Scientist: An arginine sits on a loop of the target, with hydrophobic residues close by. The protein is a rubrerythrin diiron-binding domain-containing protein from Desulfallaceae, and the binder is a 66-residue minibinder with two helices.

The target sequence is MTGQLLTELDVYRIAITNEMRGASFYSSMAANSTDDKTKAIFHKLAEEEKEHHKAFQAILQKAEEITAEPLNKQTASYLKTLSENSVFPVEMNDLVARITPNQALAMGIQAEKDSILLYQELYIHTSSADVKDMLSKLLQEEKLHLVELREQYEELQS

The starting binder is SRREELKRELEISKRQLKEAIDEFDELRAQNRKNPSPEVRRKMARTDARILFLLYRIFRLQRLLEQ

Modelled complex:
């Protein structure tokens, strides 16, 4: 984003990258886990992030059929802030591999909250009814994921 | 420059994260041998610091990517 006005297409591309990073993160956490229950949780989360990645690719494809208007400055600034504060690593490294399952779940909870905020803002500003329907379904899934992550986090705390 | 400052902050944060993870591992081992509320409270504080440092590191990496 080098000085061009941000469009919703740009944000969909950012979301695609974030979902891919999330899938990679959870796959690594699953590989590093020795507890069967914890490993299964991370495998499930990794697969769900891959599904979200596919969903956003479909959203982007439909949105690219329509010329996107630049976002207003306030909306663009908000969405940029949300995307810059993504909790998934740009790259896996030795330090990230050392975090505990609870720490990984805490990161996932924050990521789901950030995704809900991002997708809700995109839903409000998209002009395509088809894209709105797809975002609505994705929002419902993200809210269910938040509940699941919170429940697992609390279970591992005990 | 801003980019050089971000790189410096990133390296400092990575060092702090390593220290916090090492401390957490030591506290966890100590609590496993001799469970205590005081050790668990220290673990909770160190856990919060680890998460804070992770979020800072990831944000710095994203800013340097731009």
């Amino acid at each position: 984003m080098t000085g061009q006005l941000l469009t919703e297409l740009d944000v969909y591309r950012i979301a695609i990258t974030n979902e891919m990073r999330g899938a990679s993160f959870y796959s690594s956490m699953a590989a590093n886990s020795t507890d069967d229950k914890t490993k299964a949780i991370f495998h499930k989360l990794a697969e769900e992030e891959k599904e979200h990645h596919k969903a956003f690719q479909a959203i982007l494809q439909k949105a690219e059929e329509i010329t996107a208007e630049p976002l207003n400055k306030q909306t663009a600034s908000y969405l940029k802030t949300l995307s810059e504060n993504s909790v998934f690593p740009v790259e896996m490294n030795d330090l990230v591999a050392r975090i505990t399952p609870n720490q990984a779940l805490a990161m996932g909870i924050q990521a789901e909250k950030d995704s809900i905020l991002l997708y809700q803002e995109l839903y409000i500003h998209t002009s395509s009814a088809d894209v709105k329907d797809m975002l609505s379904k994705l929002l419902q899934e993200e809210k269910l994921h938040l509940v699941e992550l919170r429940e697992q986090y609390e279970e591992l705390q005990s | 420059s801003r980019r050089e400052e971000l790189k410096r902050e990133l390296e400092i944060s990575k060092r702090q994260l390593k220290e916090a993870i090492d401390e957490f591992d030591e506290l966890r081992a100590q609590n496993r041998k001799n469970p205590s509320p005081e050790v668990r409270r220290k673990m909770a504080r160190t856990d919060a610091r680890i998460l804070f440092l992770l979020y800072r590191i990831f944000r710095l990496q994203r800013l340097l990517e731009q």

How do they meet?

Colleague: Structures and binding outcomes here all come from computer prediction, with nothing measured. That arginine, the target's Arg98, forms salt bridges with Asp22 and Asp25 on the binder's first helix. The second helix runs along the target's loop around Phe88 and its helix bearing Gln103 and Met107. Each mutant is compared with the parent sequence, the best design up to that point.

Scientist: The binder's Asp47, in the second helix, hydrogen-bonds to the target's Gln103. What does D47E do?

Colleague: Predicted binding is unchanged. Glutamate keeps the bond, so there seems to be room for a slightly longer acid. The parent sequence retains Asp47.

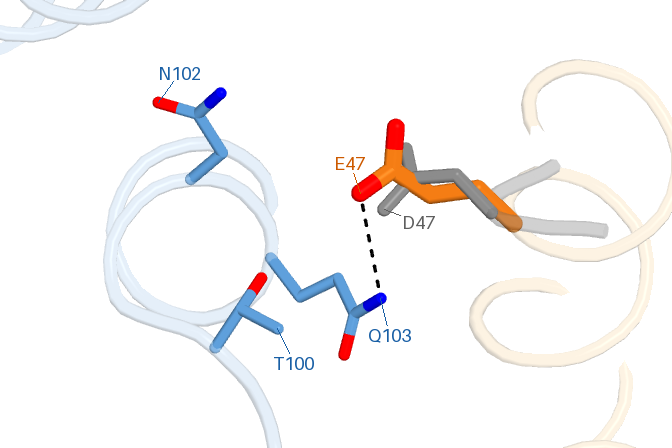
D47E beside the target's Thr100, Asn102 and Gln103, with the old side chain gray, the new one orange and target residues blue. Here and below, any dashes link polar atoms that lie close in one sampled model; some don't hold up in repeat predictions, and the text doesn't count them.

Scientist: What about D47Y, at that same contact with Gln103?

Colleague: Predicted affinity falls sharply, and the binder has no reliable placement. A bulky ring probably cannot reproduce the hydrogen bond that either acid makes.

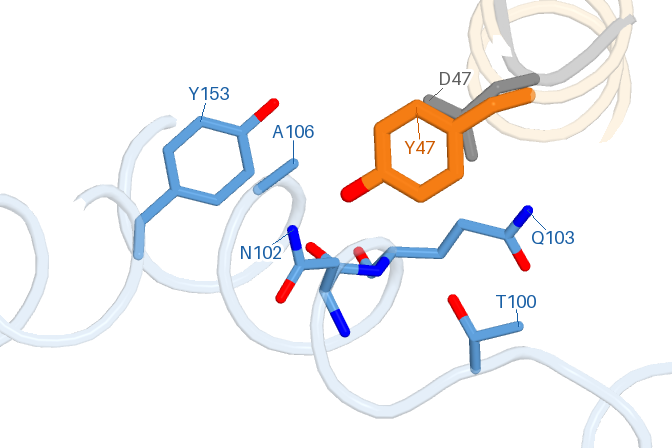
D47Y overlaid on the parent pose, near the target's Gln103, Ala106 and Tyr153.

Scientist: Take A48R+L63I, both in the second helix. Ala48 has no consistent partner, and Leu63 only grazes the target's Glu84.

Colleague: The mutant scores level with the parent sequence. Neither new residue holds a contact, which suggests that both lie outside the working interface. Neither is kept.

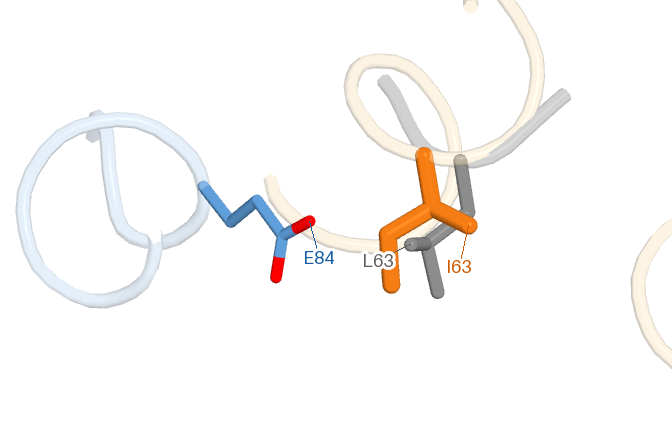
L63I and the target's Glu84.

Scientist: And I21E+F58E? The binder's Ile21, in the first helix, rests against the target's Leu95 and Arg98. Its Phe58, in the second, nestles among Val87, Phe88, Pro89, Val96 and Met107.

Colleague: Predicted binding is reduced, and the pose becomes uncertain. Burying a charge in the hydrophobic patch around Phe58 is likely costly, though either edit could contribute.

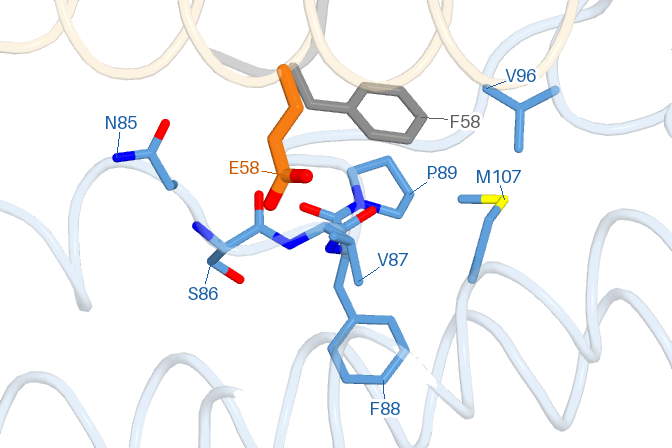
F58E overlaid on the parent pose, among the target's Val87, Phe88, Pro89, Val96 and Met107.

Scientist: How does F24P+R62Q fare? Phe24 in the first helix touches the target's Thr100. Arg62 in the second lies against Glu84 and Ser86, near the like charge of the target's Arg21.

Colleague: It scores far below the parent sequence, with no dependable pose. Proline lacks the backbone hydrogen that a helix needs, so I suspect F24P, but its effect isn't isolated.

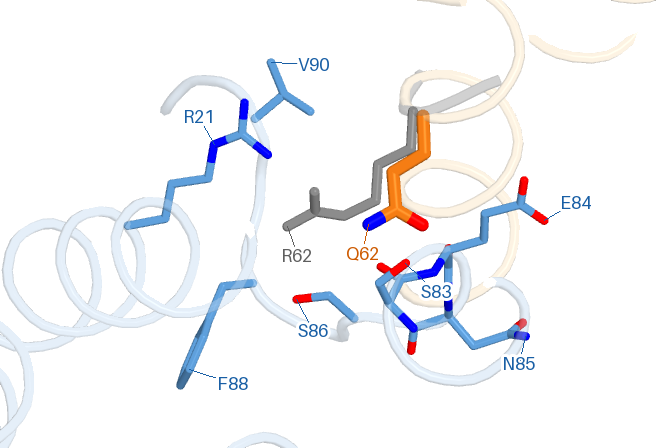
R62Q overlaid on the parent pose, near the target's Arg21, Glu84 and Ser86.

Scientist: Consider K14F+I21D. Lys14 in the first helix just brushes the target's Leu95, while Ile21 contacts both Leu95 and Arg98.

Colleague: The predicted effect is strongly negative, and the binder's position is unresolved. Aspartate may be too short and too charged to lie against Leu95, although the new phenylalanine could also be responsible.

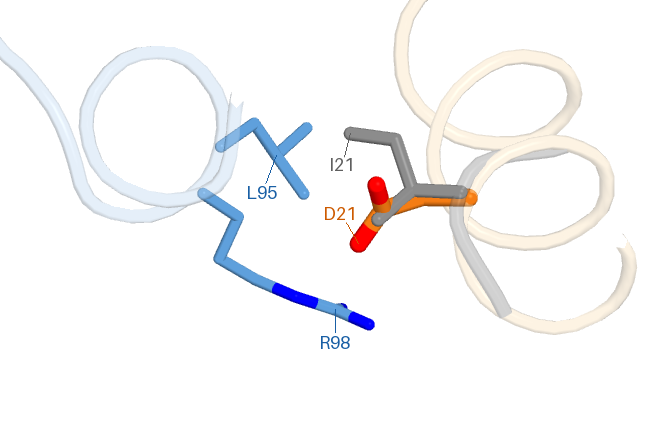
I21D overlaid on the parent pose, beside the target's Leu95 and Arg98.

Scientist: What of I21T+R28Y? Ile21 has those same partners, and Arg28, farther along the helix, skims the target's Thr100.

Colleague: Predicted affinity drops steeply, leaving no trustworthy pose. Threonine may not reach far enough toward the loop, but I can't separate that from the added tyrosine.

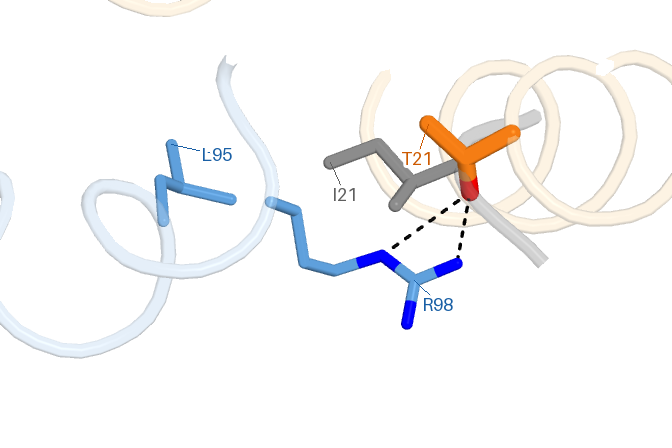
I21T with the target's Leu95 and Arg98.

Scientist: D47E+I50Q changes two binder residues facing the target's Gln103. Asp47 bonds to it, and Ile50 touches it lightly.

Colleague: This mutant scores below the parent sequence, and its docking is uncertain. D47E alone is neutral, which points to I50Q or the combination. Ile50's slight contact explains little, so perhaps it supports the binder's own fold.

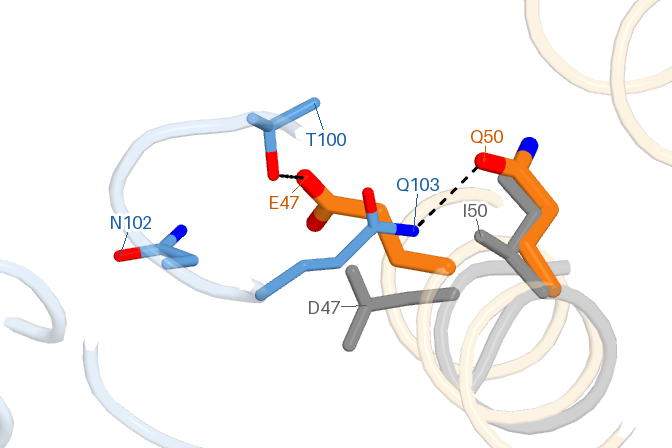
D47E+I50Q near the target's Thr100, Asn102 and Gln103.

Scientist: And R62L+E65D? Arg62 lies by the target's Glu84, Ser86 and Arg21. Glu65, near the end of the second helix, forms a salt bridge with that arginine and touches Val90.

Colleague: The predicted effect is neutral, and the edits are set aside. Leu62 touches Glu84, while Asp65 has no lasting partner. The binder's Ile21 gains the target's Ile99, its Leu51 trades Gln103 for Met107, and its Lys18 nears the like-charged Arg98. Removing the repulsion at position 62 may offset the lost salt bridge.

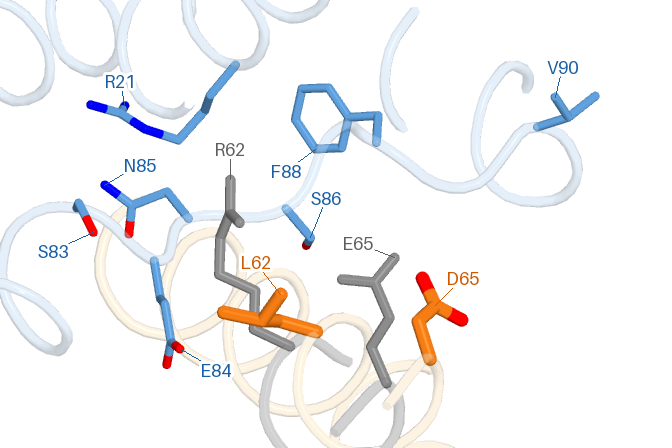
R62L+E65D near the target's Arg21, Glu84 and Val90.

Scientist: What happens with D22E+I50Q? Asp22 pairs with the target's Arg98, and Ile50 sits at the edge of Gln103.

Colleague: Predicted binding is greatly reduced, with no settled pose. I50Q is already suspect, but the deeper loss here hints that lengthening the acid at position 22 also costs something.

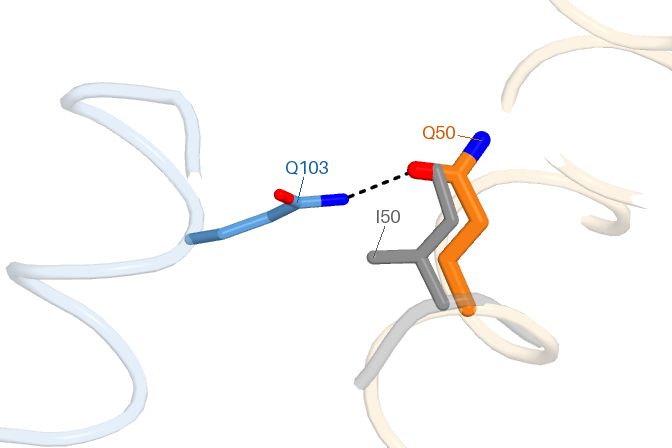
I50Q beside the target's Gln103.

Scientist: Suppose the only edit is I21Q, replacing the isoleucine against the target's Leu95 and Arg98.

Colleague: Predicted affinity rises sharply, and this becomes the parent sequence. Gln21 still lies along Arg98 and adds a hydrogen bond to it involving the backbone. Elsewhere, the binder's Leu51 reaches Met107, and its Arg62 bonds to the backbone of Phe88 while losing its packing against Glu84. A long, neutral amide seems to suit this spot. Aspartate and threonine are shorter and glutamate is charged, though each of those comes with a second edit.

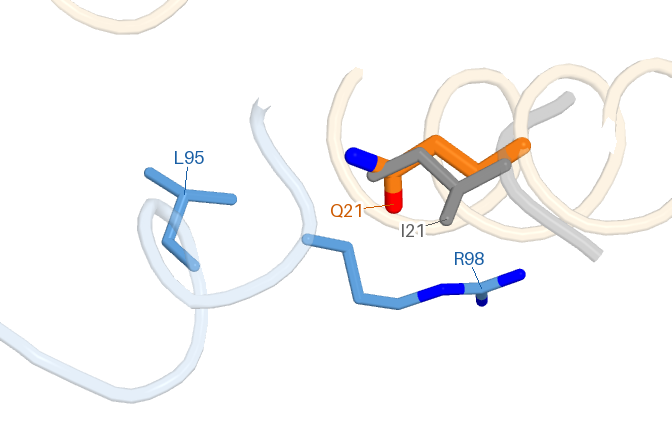
I21Q with the target's Leu95 and Arg98.

Scientist: From there, what does Q21N+F58V do? Gln21 bonds to the target's Arg98, and Phe58 contacts Val87, Phe88, Pro89 and Met107.

Colleague: It scores well below the parent sequence and cannot be placed reliably. Both side chains shrink. Asparagine may fall short of the hydrogen bond, and valine may leave the hydrophobic patch underfilled.

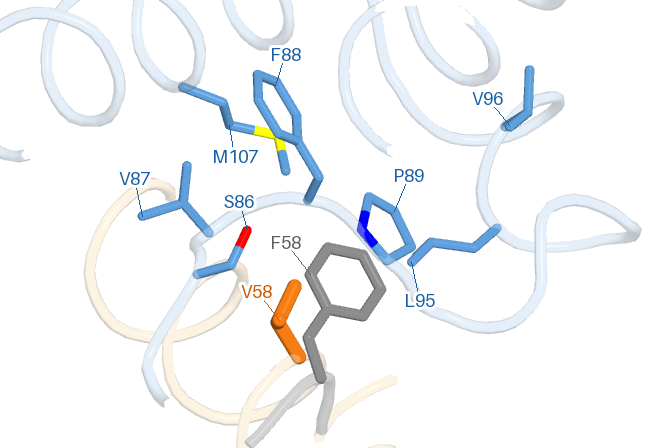
F58V among the target's Val87, Phe88, Pro89 and Met107.

Scientist: How about D47V+L54V? Asp47 bonds to the target's Gln103, and Leu54, two helical turns along, leans on Ile99.

Colleague: The predicted effect is heavily negative, and the pose is in doubt. Valine's side chain cannot hydrogen-bond at position 47 and has less reach at 54. Two valines may also weaken the helix.

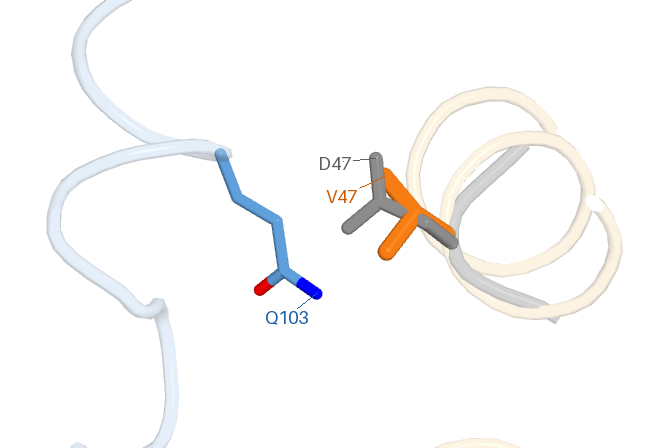
D47V overlaid on the parent pose, beside the target's Gln103.

Scientist: Now D47A+R62K. Asp47 has its bond to Gln103, and Arg62, still near the target's Arg21, bonds to the backbone of Glu84, Ser86 and Phe88.

Colleague: Predicted affinity falls a long way, with no credible pose. Alanine gives up the bond to Gln103, while lysine keeps the positive charge with less hydrogen-bonding capacity than arginine. Either could account for the loss.

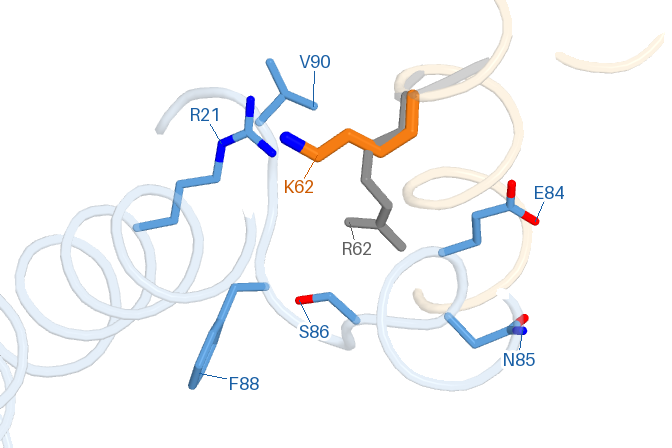
R62K overlaid on the parent pose, near the target's Arg21, Glu84, Ser86 and Phe88.

Scientist: What about M43I+L54Y? Met43 in the second helix has no regular contact, and Leu54 touches the target's Ile99.

Colleague: Predicted binding is improved, and both edits enter the parent sequence. Tyr54 lies against the target's Leu95, Ile99 and Met107 and hydrogen-bonds to the backbone of Leu95. Its ring can cover hydrophobic surface while its hydroxyl reaches the loop. Ile43 stays clear of the target, so tyrosine is the likelier cause, though it isn't tested alone.

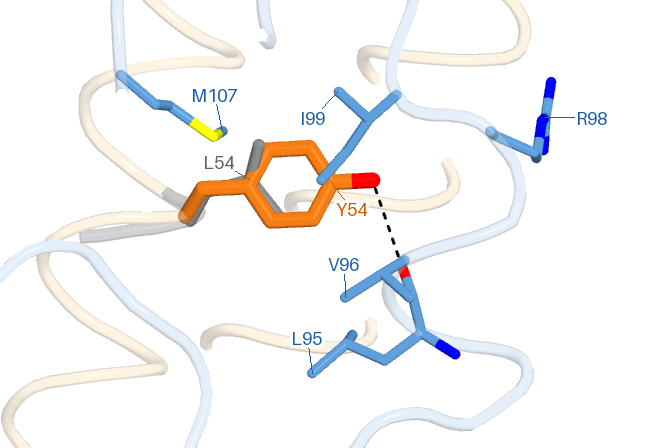
L54Y among the target's Leu95, Val96, Ile99 and Met107.

Scientist: And Q61M+R62I? Gln61 in the second helix makes glancing contact with the target's Val90 and Leu95. Arg62 bonds to the backbone of Glu84, Ser86 and Phe88.

Colleague: The mutant scores above the parent sequence and replaces it. Met61 meets the target's Pro89, and Ile62 settles against Val87, Phe88 and Pro89. The binder's Glu65 also gains a bond to the backbone of Val90. Nonpolar coverage of this loop apparently outweighs arginine's bonds, though I can't divide the credit between the edits.

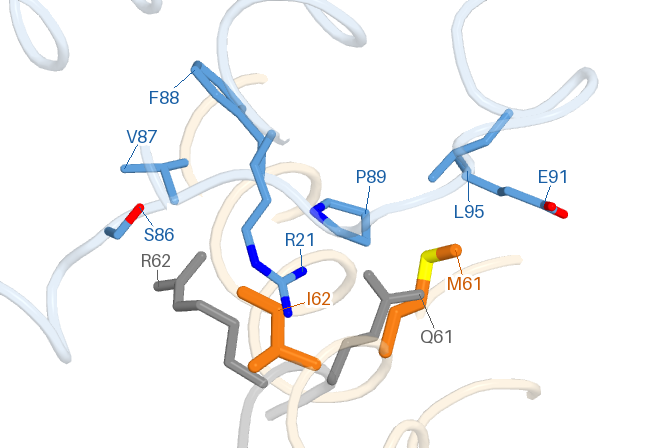
Q61M+R62I near the target's Val87, Phe88 and Pro89.

Scientist: What does D22A do, given Asp22's salt bridge with the target's Arg98?

Colleague: Predicted binding is much reduced, so Asp22 stays. Alanine hardly reaches Arg98, and the binder's Gln21 loses its hydrogen bond to that residue too. The salt bridge probably holds the arginine in position for its neighboring contact.

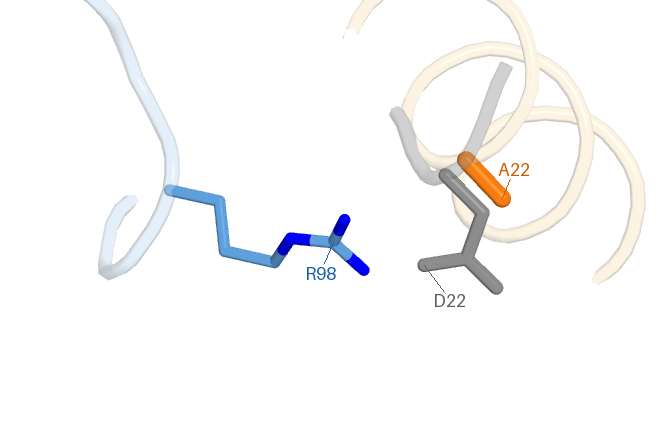
D22A and the target's Arg98.

Scientist: Which design comes out best overall?

Colleague: The one carrying I21Q+M43I+L54Y+Q61M+R62I. It scores far above the starting binder, and its predicted interface is confident.

Its sequence is SRREELKRELEISKRQLKEAQDEFDELRAQNRKNPSPEVRRKIARTDARILFLYYRIFRLMILLEQ

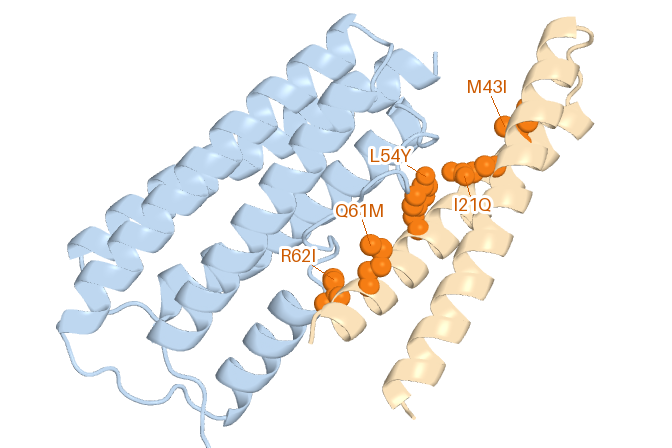
The final complex, with the target pale blue, the binder pale orange and side chains that differ from the start as orange spheres.

Scientist: So what does this target want from a binder?

Colleague: Around the target's Arg98, the predictions favor glutamine at binder position 21 and aspartate at 22, the two choices best supported by single edits. Asp25 adds a salt bridge, though it is never varied. The target's Gln103 suits an acid at 47, either aspartate or glutamate.

The hydrophobic surface from the target's Val87 to Met107 favors substantial side chains: tyrosine at 54, phenylalanine at 58, methionine at 61 and isoleucine at 62, supported by Leu51, Tyr55 and Ile57. At its edge, the binder's Glu65 pairs with the target's Arg21.

The predictions argue against alanine at 22 and tyrosine at 47. With less certainty, because the edits come in pairs, they also disfavor short or acidic residues at 21, small nonpolar ones at 47, valine at 54, a small or charged residue at 58, glutamine at 50 and proline within the first helix.